# Substitutions in a nanobody designed against small nuclear ribonucleoprotein E

The target, small nuclear ribonucleoprotein E: MSGRSQRVMVQPINIIFKHLQSKSKVQIWLYDNVSTRMEGVIIGFDEFMNVVLDSAVEVGIKGEPSRVELGRILLKGDNITLIQPVSA

The starting nanobody, numbered sequentially along its chain: EVQLVESGGGVVQPGGSLRLSCAASGFTIGSYFMYWYRQAAGIERELIATILTSGEALYVDSVKGRFTISRDNSENTMYLQMNSLRAEDTGLYYCARLGRLNVDDFYWGQGTLVTVSS

All structures and binding effects described here were computed, and none has been tested experimentally.

## 1. Leu58→Lys/Asp105→Leu

Together, Leu58→Lys in CDR2 and Asp105→Leu in CDR3 were predicted to strengthen binding. Lys58 kept the leucine's contact with target Phe17, reached Ile13 and hydrogen-bonded to Asn14. Leu105 gave up the aspartate's salt bridge to target Arg72 but lay against Val52, Arg72, Ile73 and Leu74, a largely nonpolar patch that plausibly suited leucine.

Nearby, binder Arg100 gained a salt bridge to target Asp46, while binder Leu98 and Leu101 lost their packing against target Leu74. This variant alone could not separate the two substitutions, and both entered the working design.

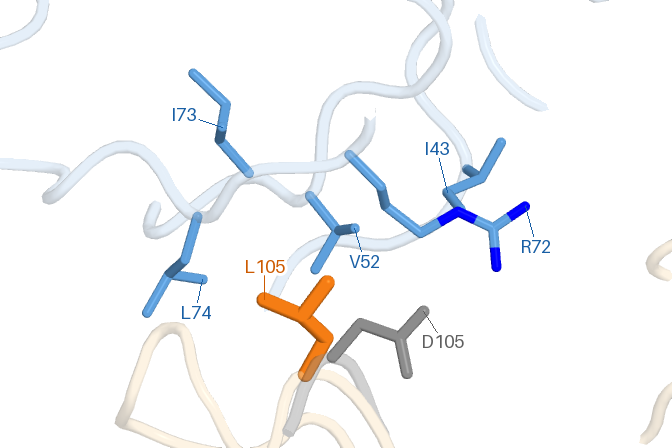
Asp105→Leu, with the old side chain in gray, the new one in orange, and target Ile43, Val52, Arg72, Ile73 and Leu74 in blue. In every panel, a dashed line is a polar contact in that particular model; the text goes by what most predictions agree on, which may be fewer bonds.

## 2. Arg100→Gly

In CDR3, Arg100→Gly was predicted to weaken binding. Arginine had formed salt bridges with target Asp46 and Glu47 and rested against Phe48, whereas glycine made no lasting contact. The backbone hydrogen bond between binder Phe33 and target Glu47 also disappeared. In this sequence context, the lost contacts or glycine's added flexibility may have been costly, and Arg100 stayed.

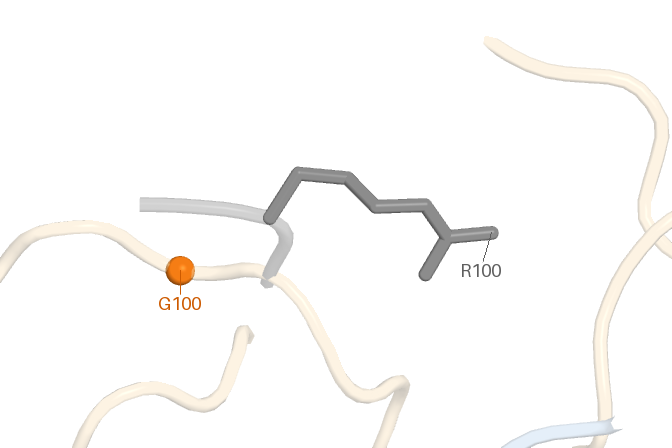
Arg100→Gly, with the previous binder superimposed on the new pose.

## 3. Phe106→Val

Phe106→Val, also in CDR3, was predicted to be severely damaging. The phenyl ring had covered Ile43, Gly44 and Val52 on the target's strands, and with valine the nanobody could not be placed reliably. A strand glycine leaves room for a broad ring to lie close, and valine was probably too short to substitute. The working design kept Phe106.

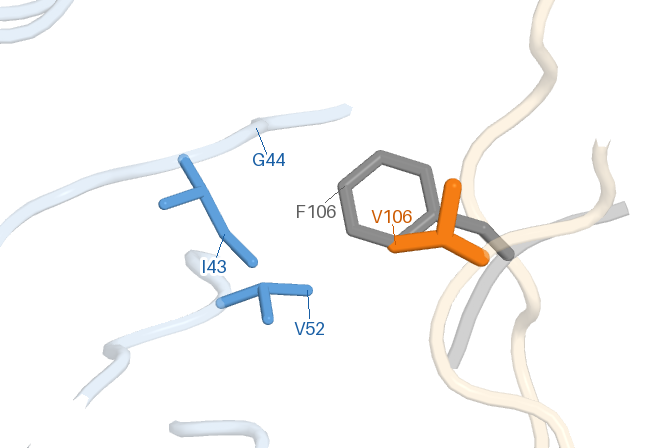
Phe106→Val beside target Ile43, Gly44 and Val52.

## 4. Ser31→Lys/Tyr32→Lys

The CDR1 pair Ser31→Lys/Tyr32→Lys was predicted to leave binding about the same. Both original residues had only grazed target Glu47. Lys31 did likewise, while Lys32 formed a salt bridge with it. However, binder Arg100 lost its links to target Asp46, Glu47 and Phe48, so one charged interaction may simply have replaced others. Neither lysine was adopted.

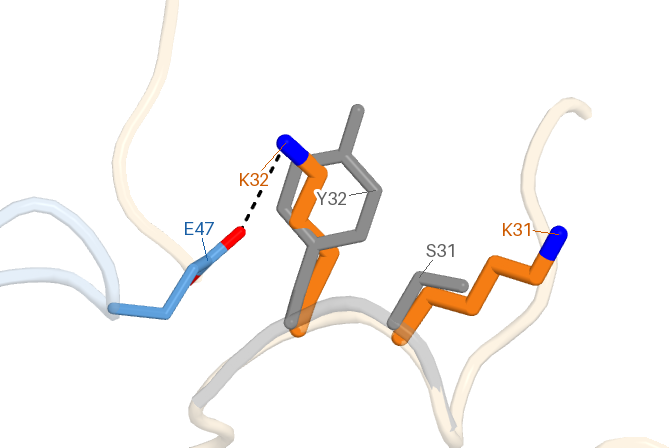
Ser31→Lys/Tyr32→Lys with target Glu47.

## 5. Leu101→Ser

The CDR3 substitution Leu101→Ser was predicted to boost binding. Leucine and serine each made only glancing contact with target Leu74, and binder Leu105 lost its contact with target Val52, so the contacts did not explain the gain. A small polar residue may have suited a position that buried little surface. Ser101 joined the working design.

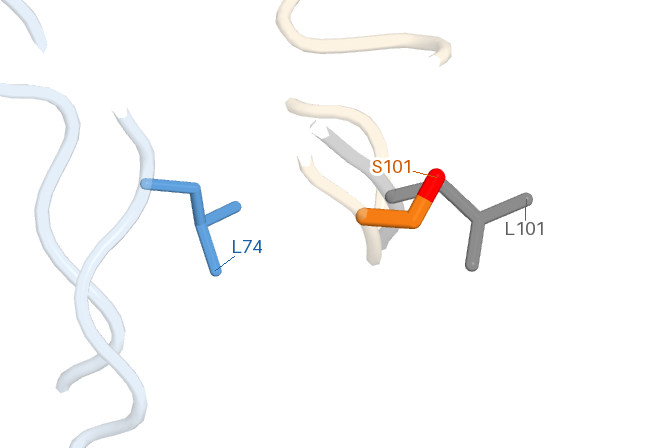
Leu101→Ser near target Leu74.

## 6. Leu98→Glu

Binding was predicted to diminish sharply with Leu98→Glu in CDR3. Leucine had nestled against target Gly44, Phe45, Asp46 and Val52, but the glutamate variant yielded no dependable model of the complex. Burying a carboxylate costs it its surrounding water, and doing so beside the target's acidic Asp46 probably added repulsion. Leu98 was retained.

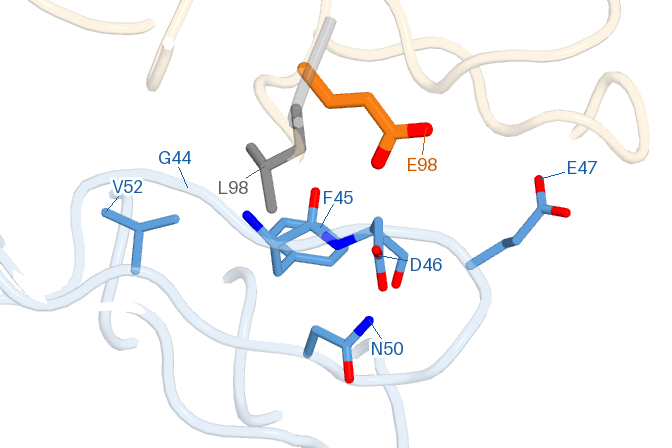
Leu98→Glu among target Gly44, Phe45, Asp46, Glu47, Asn50 and Val52.

## 7. Ser31→Asp

Ser31→Asp in CDR1 was predicted to be tolerated, without benefit. Like serine, aspartate merely brushed target Glu47, apparently too loosely for the like charges to matter. Binder Leu105 regained contact with target Val52, but the working design was left unchanged.

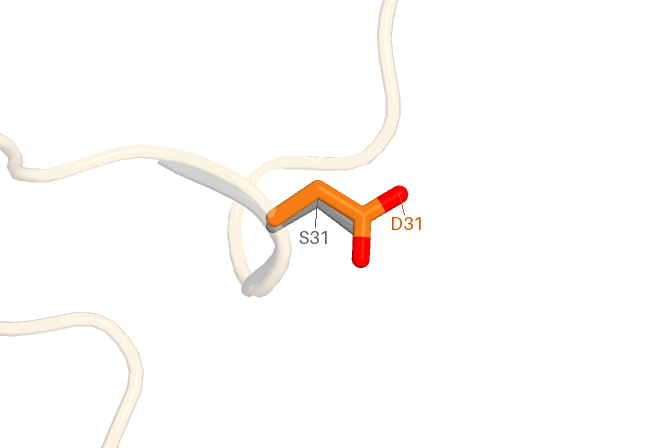
Ser31→Asp in the nanobody's CDR1.

## 8. Leu98→His

Leu98→His was predicted to weaken binding. Histidine preserved this CDR3 position's contacts with target Gly44 and Phe45 and added a hydrogen bond to the Phe45 backbone, but lost Asp46 and Val52. Binder Leu105 also shifted from target Ile73 to Val52. Taken with the glutamate result, this suggested that leucine's nonpolar fit was worth more than a new polar bond, and Leu98 stayed.

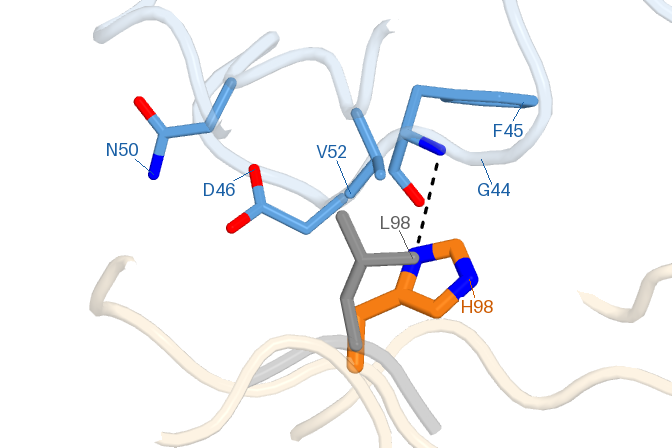
Leu98→His against target Gly44, Phe45, Asp46, Asn50 and Val52.

## 9. Ser31→Lys

On its own, Ser31→Lys was predicted to have little effect on binding. Lysine remained at the fringe of target Glu47 and formed no salt bridge. With neutral, negative and positive side chains all faring alike, this CDR1 position appeared peripheral. The working design kept serine.

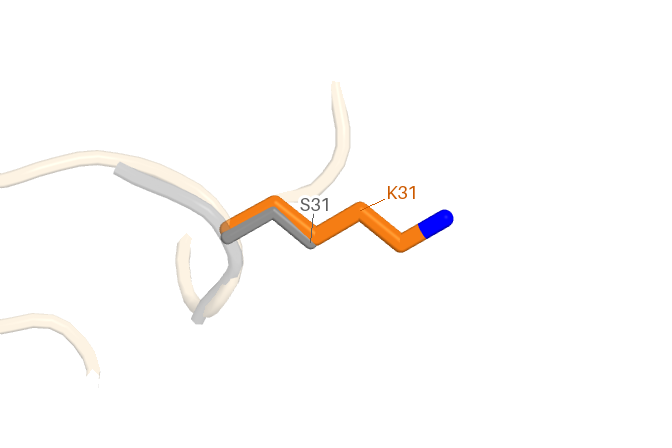
Ser31→Lys in the nanobody's CDR1.

## 10. Asn102→Val

Asn102→Val in CDR3 was predicted to be damaging. Asparagine had both leaned on target Leu74 and hydrogen-bonded to its backbone. Valine, whose side chain cannot form such a bond, scarcely reached that residue. Even a hydrophobic target residue offers polar backbone groups, and losing this pairing was the likely cost. Asn102 was kept.

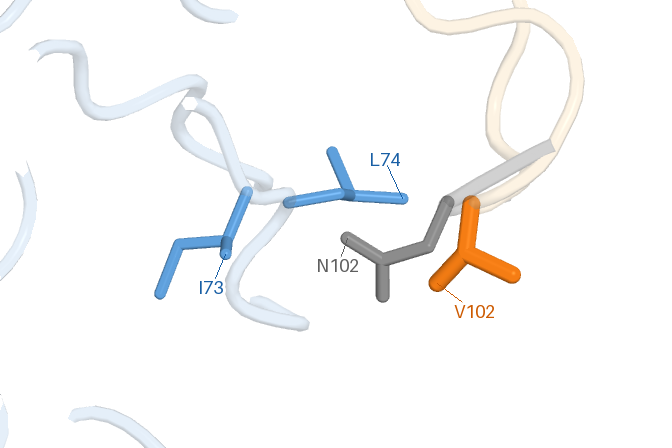
Asn102→Val alongside target Ile73 and Leu74.

## 11. Phe33→His

The CDR1 substitution Phe33→His was predicted to be tolerated. Histidine maintained the contacts with target Phe45, Asp46 and Glu47, including the backbone hydrogen bond to Glu47. It no longer reached Met49, and binder Phe106 slipped off target Gly44. A smaller, more polar ring seemed able to do most of the same work, but it offered no gain and was not carried forward.

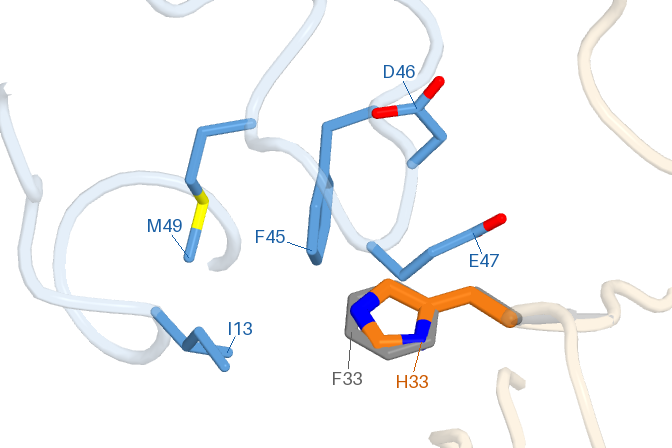
Phe33→His surrounded by target Ile13, Phe45, Asp46, Glu47 and Met49.

## 12. Lys58→Leu

The CDR2 reversion Lys58→Leu was predicted to leave binding essentially unchanged. Leucine still met Phe17 on the target's helix, though it gave up Ile13 and the hydrogen bond to Asn14. Those extra contacts therefore appeared dispensable, pointing to Leu105 as the likelier source of the first variant's gain. Lys58 remained in the working design.

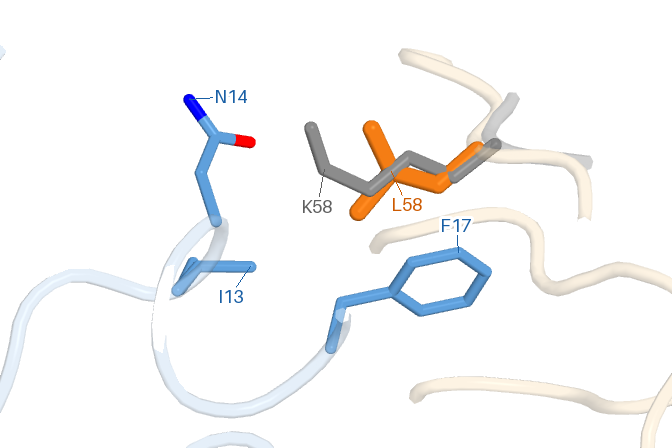
Lys58→Leu facing target Ile13, Asn14 and Phe17.

## 13. Gly99→Tyr

Gly99→Tyr in CDR3 was predicted to weaken binding greatly. Glycine had sat just within reach of target Asp46 and Leu74, and with tyrosine no convincing bound arrangement emerged. The ring may have lacked room, or the loop may have needed backbone angles that glycine adopts most easily. Gly99 was retained.

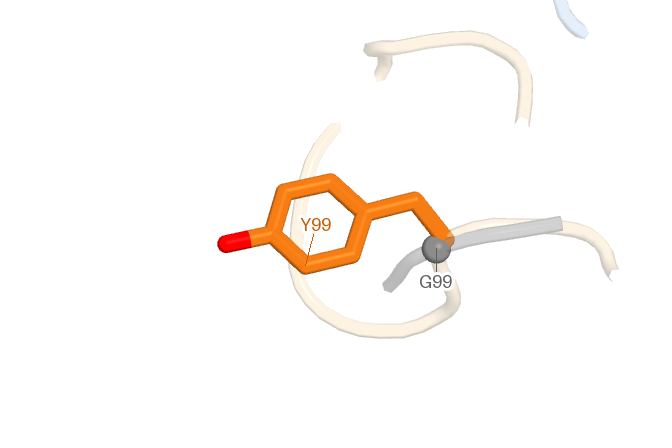
Gly99→Tyr, with the variant superimposed on the earlier design's pose.

## 14. Phe106→Tyr

Adding a hydroxyl through Phe106→Tyr was predicted to diminish binding. Tyrosine stayed against target Val52, but hydrogen bonds to the backbone of Ile43 and Gly44 replaced the packing on those residues. As with valine, the result suggested that this CDR3 site depended on a broad nonpolar face lying close to the strand. The working design kept phenylalanine.

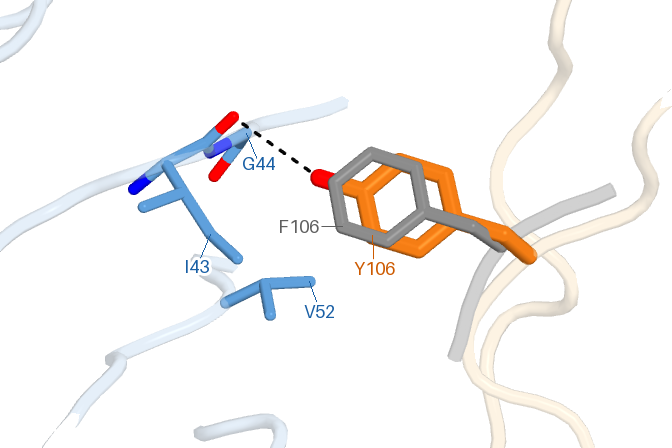
Phe106→Tyr beside target Ile43, Gly44 and Val52.

## 15. Arg100→Gly/Asp104→Asn

The CDR3 pair Arg100→Gly/Asp104→Asn was predicted to be roughly neutral. Arginine's salt bridges to target Asp46 and Glu47 were lost, and glycine only skimmed Asp46, Asn50, Leu74 and Lys76. Binder position 104 made no persistent contact in either form.

The contacts did not establish why Arg100→Gly was now tolerated. Removing a negative charge along with the positive one may have compensated, but Ser101 had also arrived since the second variant. Neither substitution was adopted.

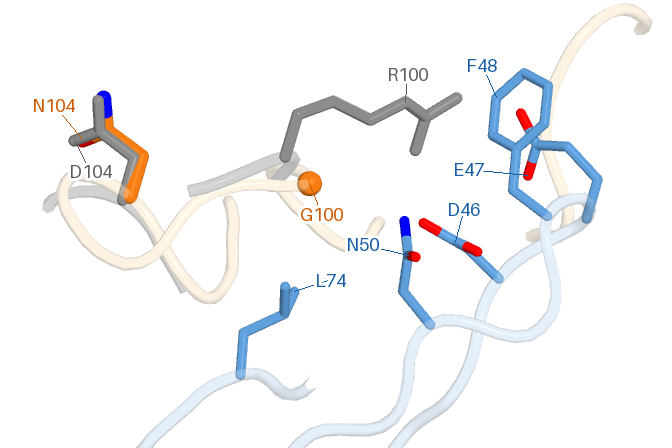
Arg100→Gly/Asp104→Asn with target Asp46, Glu47, Phe48, Asn50 and Leu74.

## 16. Leu105→Pro

Leu105→Pro in CDR3 was predicted to be damaging. Proline touched target Val52 and Arg72 but lacked leucine's contacts with Ile73 and Leu74, and binder Phe33 lost its backbone hydrogen bond to target Glu47. Proline's compact ring probably covered the nonpolar patch less well and may also have constrained the loop. Leu105 stayed.

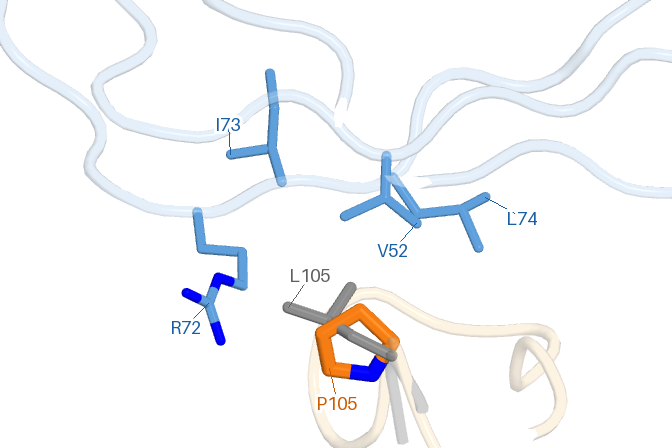
Leu105→Pro against target Val52, Arg72, Ile73 and Leu74.

## 17. Lys58→Phe

No appreciable change in binding was predicted for Lys58→Phe in CDR2. The ring lay across target Ile13, Asn14 and Phe17 without lysine's hydrogen bond, while binder Phe106 lost contact with target Gly44. Lysine, leucine and phenylalanine all reached target Phe17, which may have been all this position required. The lysine was left in place.

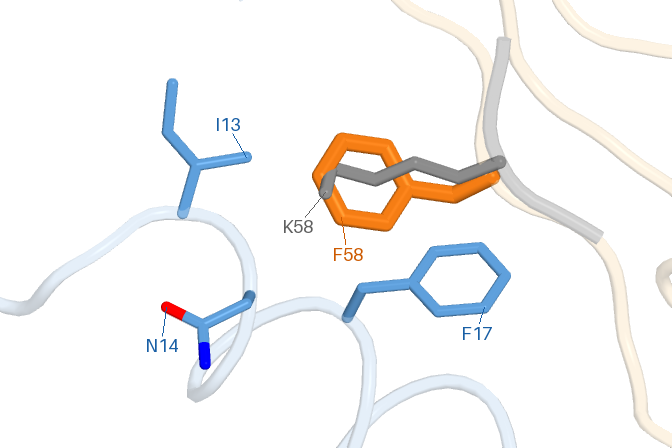
Lys58→Phe facing target Ile13, Asn14 and Phe17.

## 18. Tyr35→Thr

Tyr35→Thr in CDR1 was predicted to be advantageous. Tyrosine had hydrogen-bonded to the backbone of target Phe45, whereas threonine had no stable partner on the target. New contacts appeared in the binder's framework: Glu44 formed a salt bridge with target Arg72, Glu46 formed another with target Lys23, and Val60 met target Phe17 as binder Thr50 left it.

The benefit thus seemed indirect, with removal of the bulky ring perhaps letting the nanobody settle differently. Thr35 entered the working design.

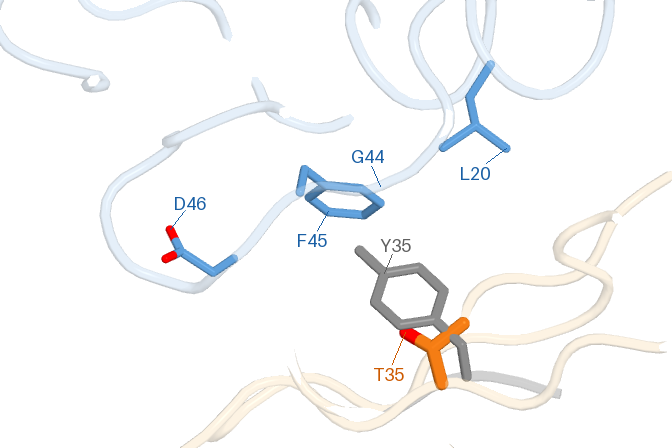
Tyr35→Thr with target Leu20, Gly44, Phe45 and Asp46.

## 19. Lys58→Leu/Leu105→Asp

The double reversion Lys58→Leu/Leu105→Asp was predicted to weaken binding severely. In CDR2, Leu58 retained only target Phe17. In CDR3, Asp105 lost target Ile73 and Leu74, hardly met Val52 and Arg72, and did not recover its original salt bridge. The bridge from binder Glu44 to target Arg72 also broke.

Because Lys58→Leu alone had been tolerated earlier, placing a charge on the largely nonpolar patch was probably the main cause. Neither reversion was kept.

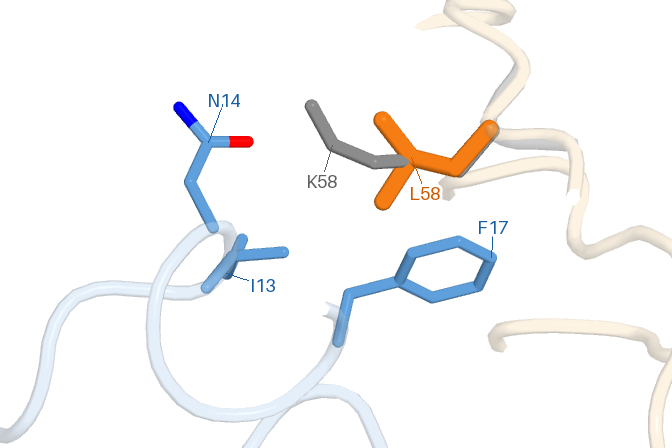
The Lys58→Leu substitution of this pair, with target Ile13, Asn14 and Phe17.

## The final design and what the target favors

The best design was variant 18, which carried Tyr35→Thr/Leu58→Lys/Leu101→Ser/Asp105→Leu and was predicted to bind far more strongly than the starting nanobody.

Its sequence: EVQLVESGGGVVQPGGSLRLSCAASGFTIGSYFMTWYRQAAGIERELIATILTSGEAKYVDSVKGRFTISRDNSENTMYLQMNSLRAEDTGLYYCARLGRSNVDLFYWGQGTLVTVSS

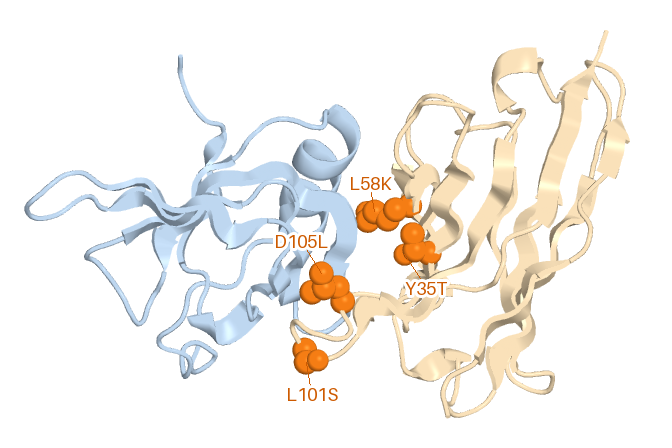
The final complex, with the target in pale blue, the binder in pale orange and the side chains that differ from the start as orange spheres.

The predictions favored a CDR3 that laid nonpolar side chains across the target's strands: Leu98 on target Gly44, Phe45 and Val52, Leu105 on Arg72, Ile73 and Leu74, and Phe106 on Ile43, Gly44 and Val52. Within that loop, they preferred glycine at 99, a small polar serine at 101, and an asparagine at 102 that could bond to the backbone of target Leu74.

Around this core, a ring at binder position 33 covered target Phe45 to Glu47, and threonine was preferred to tyrosine at 35. Positions 31 and 58 accepted varied chemistry. The modeled framework also took part, although its residues were never varied: Tyr37 bonded to the backbone of target Ile43, Leu47, Val60 and Asp61 met the target's helix, and Glu44 and Glu46 paired with target Arg72 and Lys23.

The predictions disfavored acidic residues at binder positions 98 and 105, bulk at 99, proline at 105 and a short side chain at 106. Removing Arg100 was tolerated in only one of two contexts, so keeping it was the safer choice. At 98 and 106, they favored preserving close nonpolar packing over trading it for new hydrogen bonds.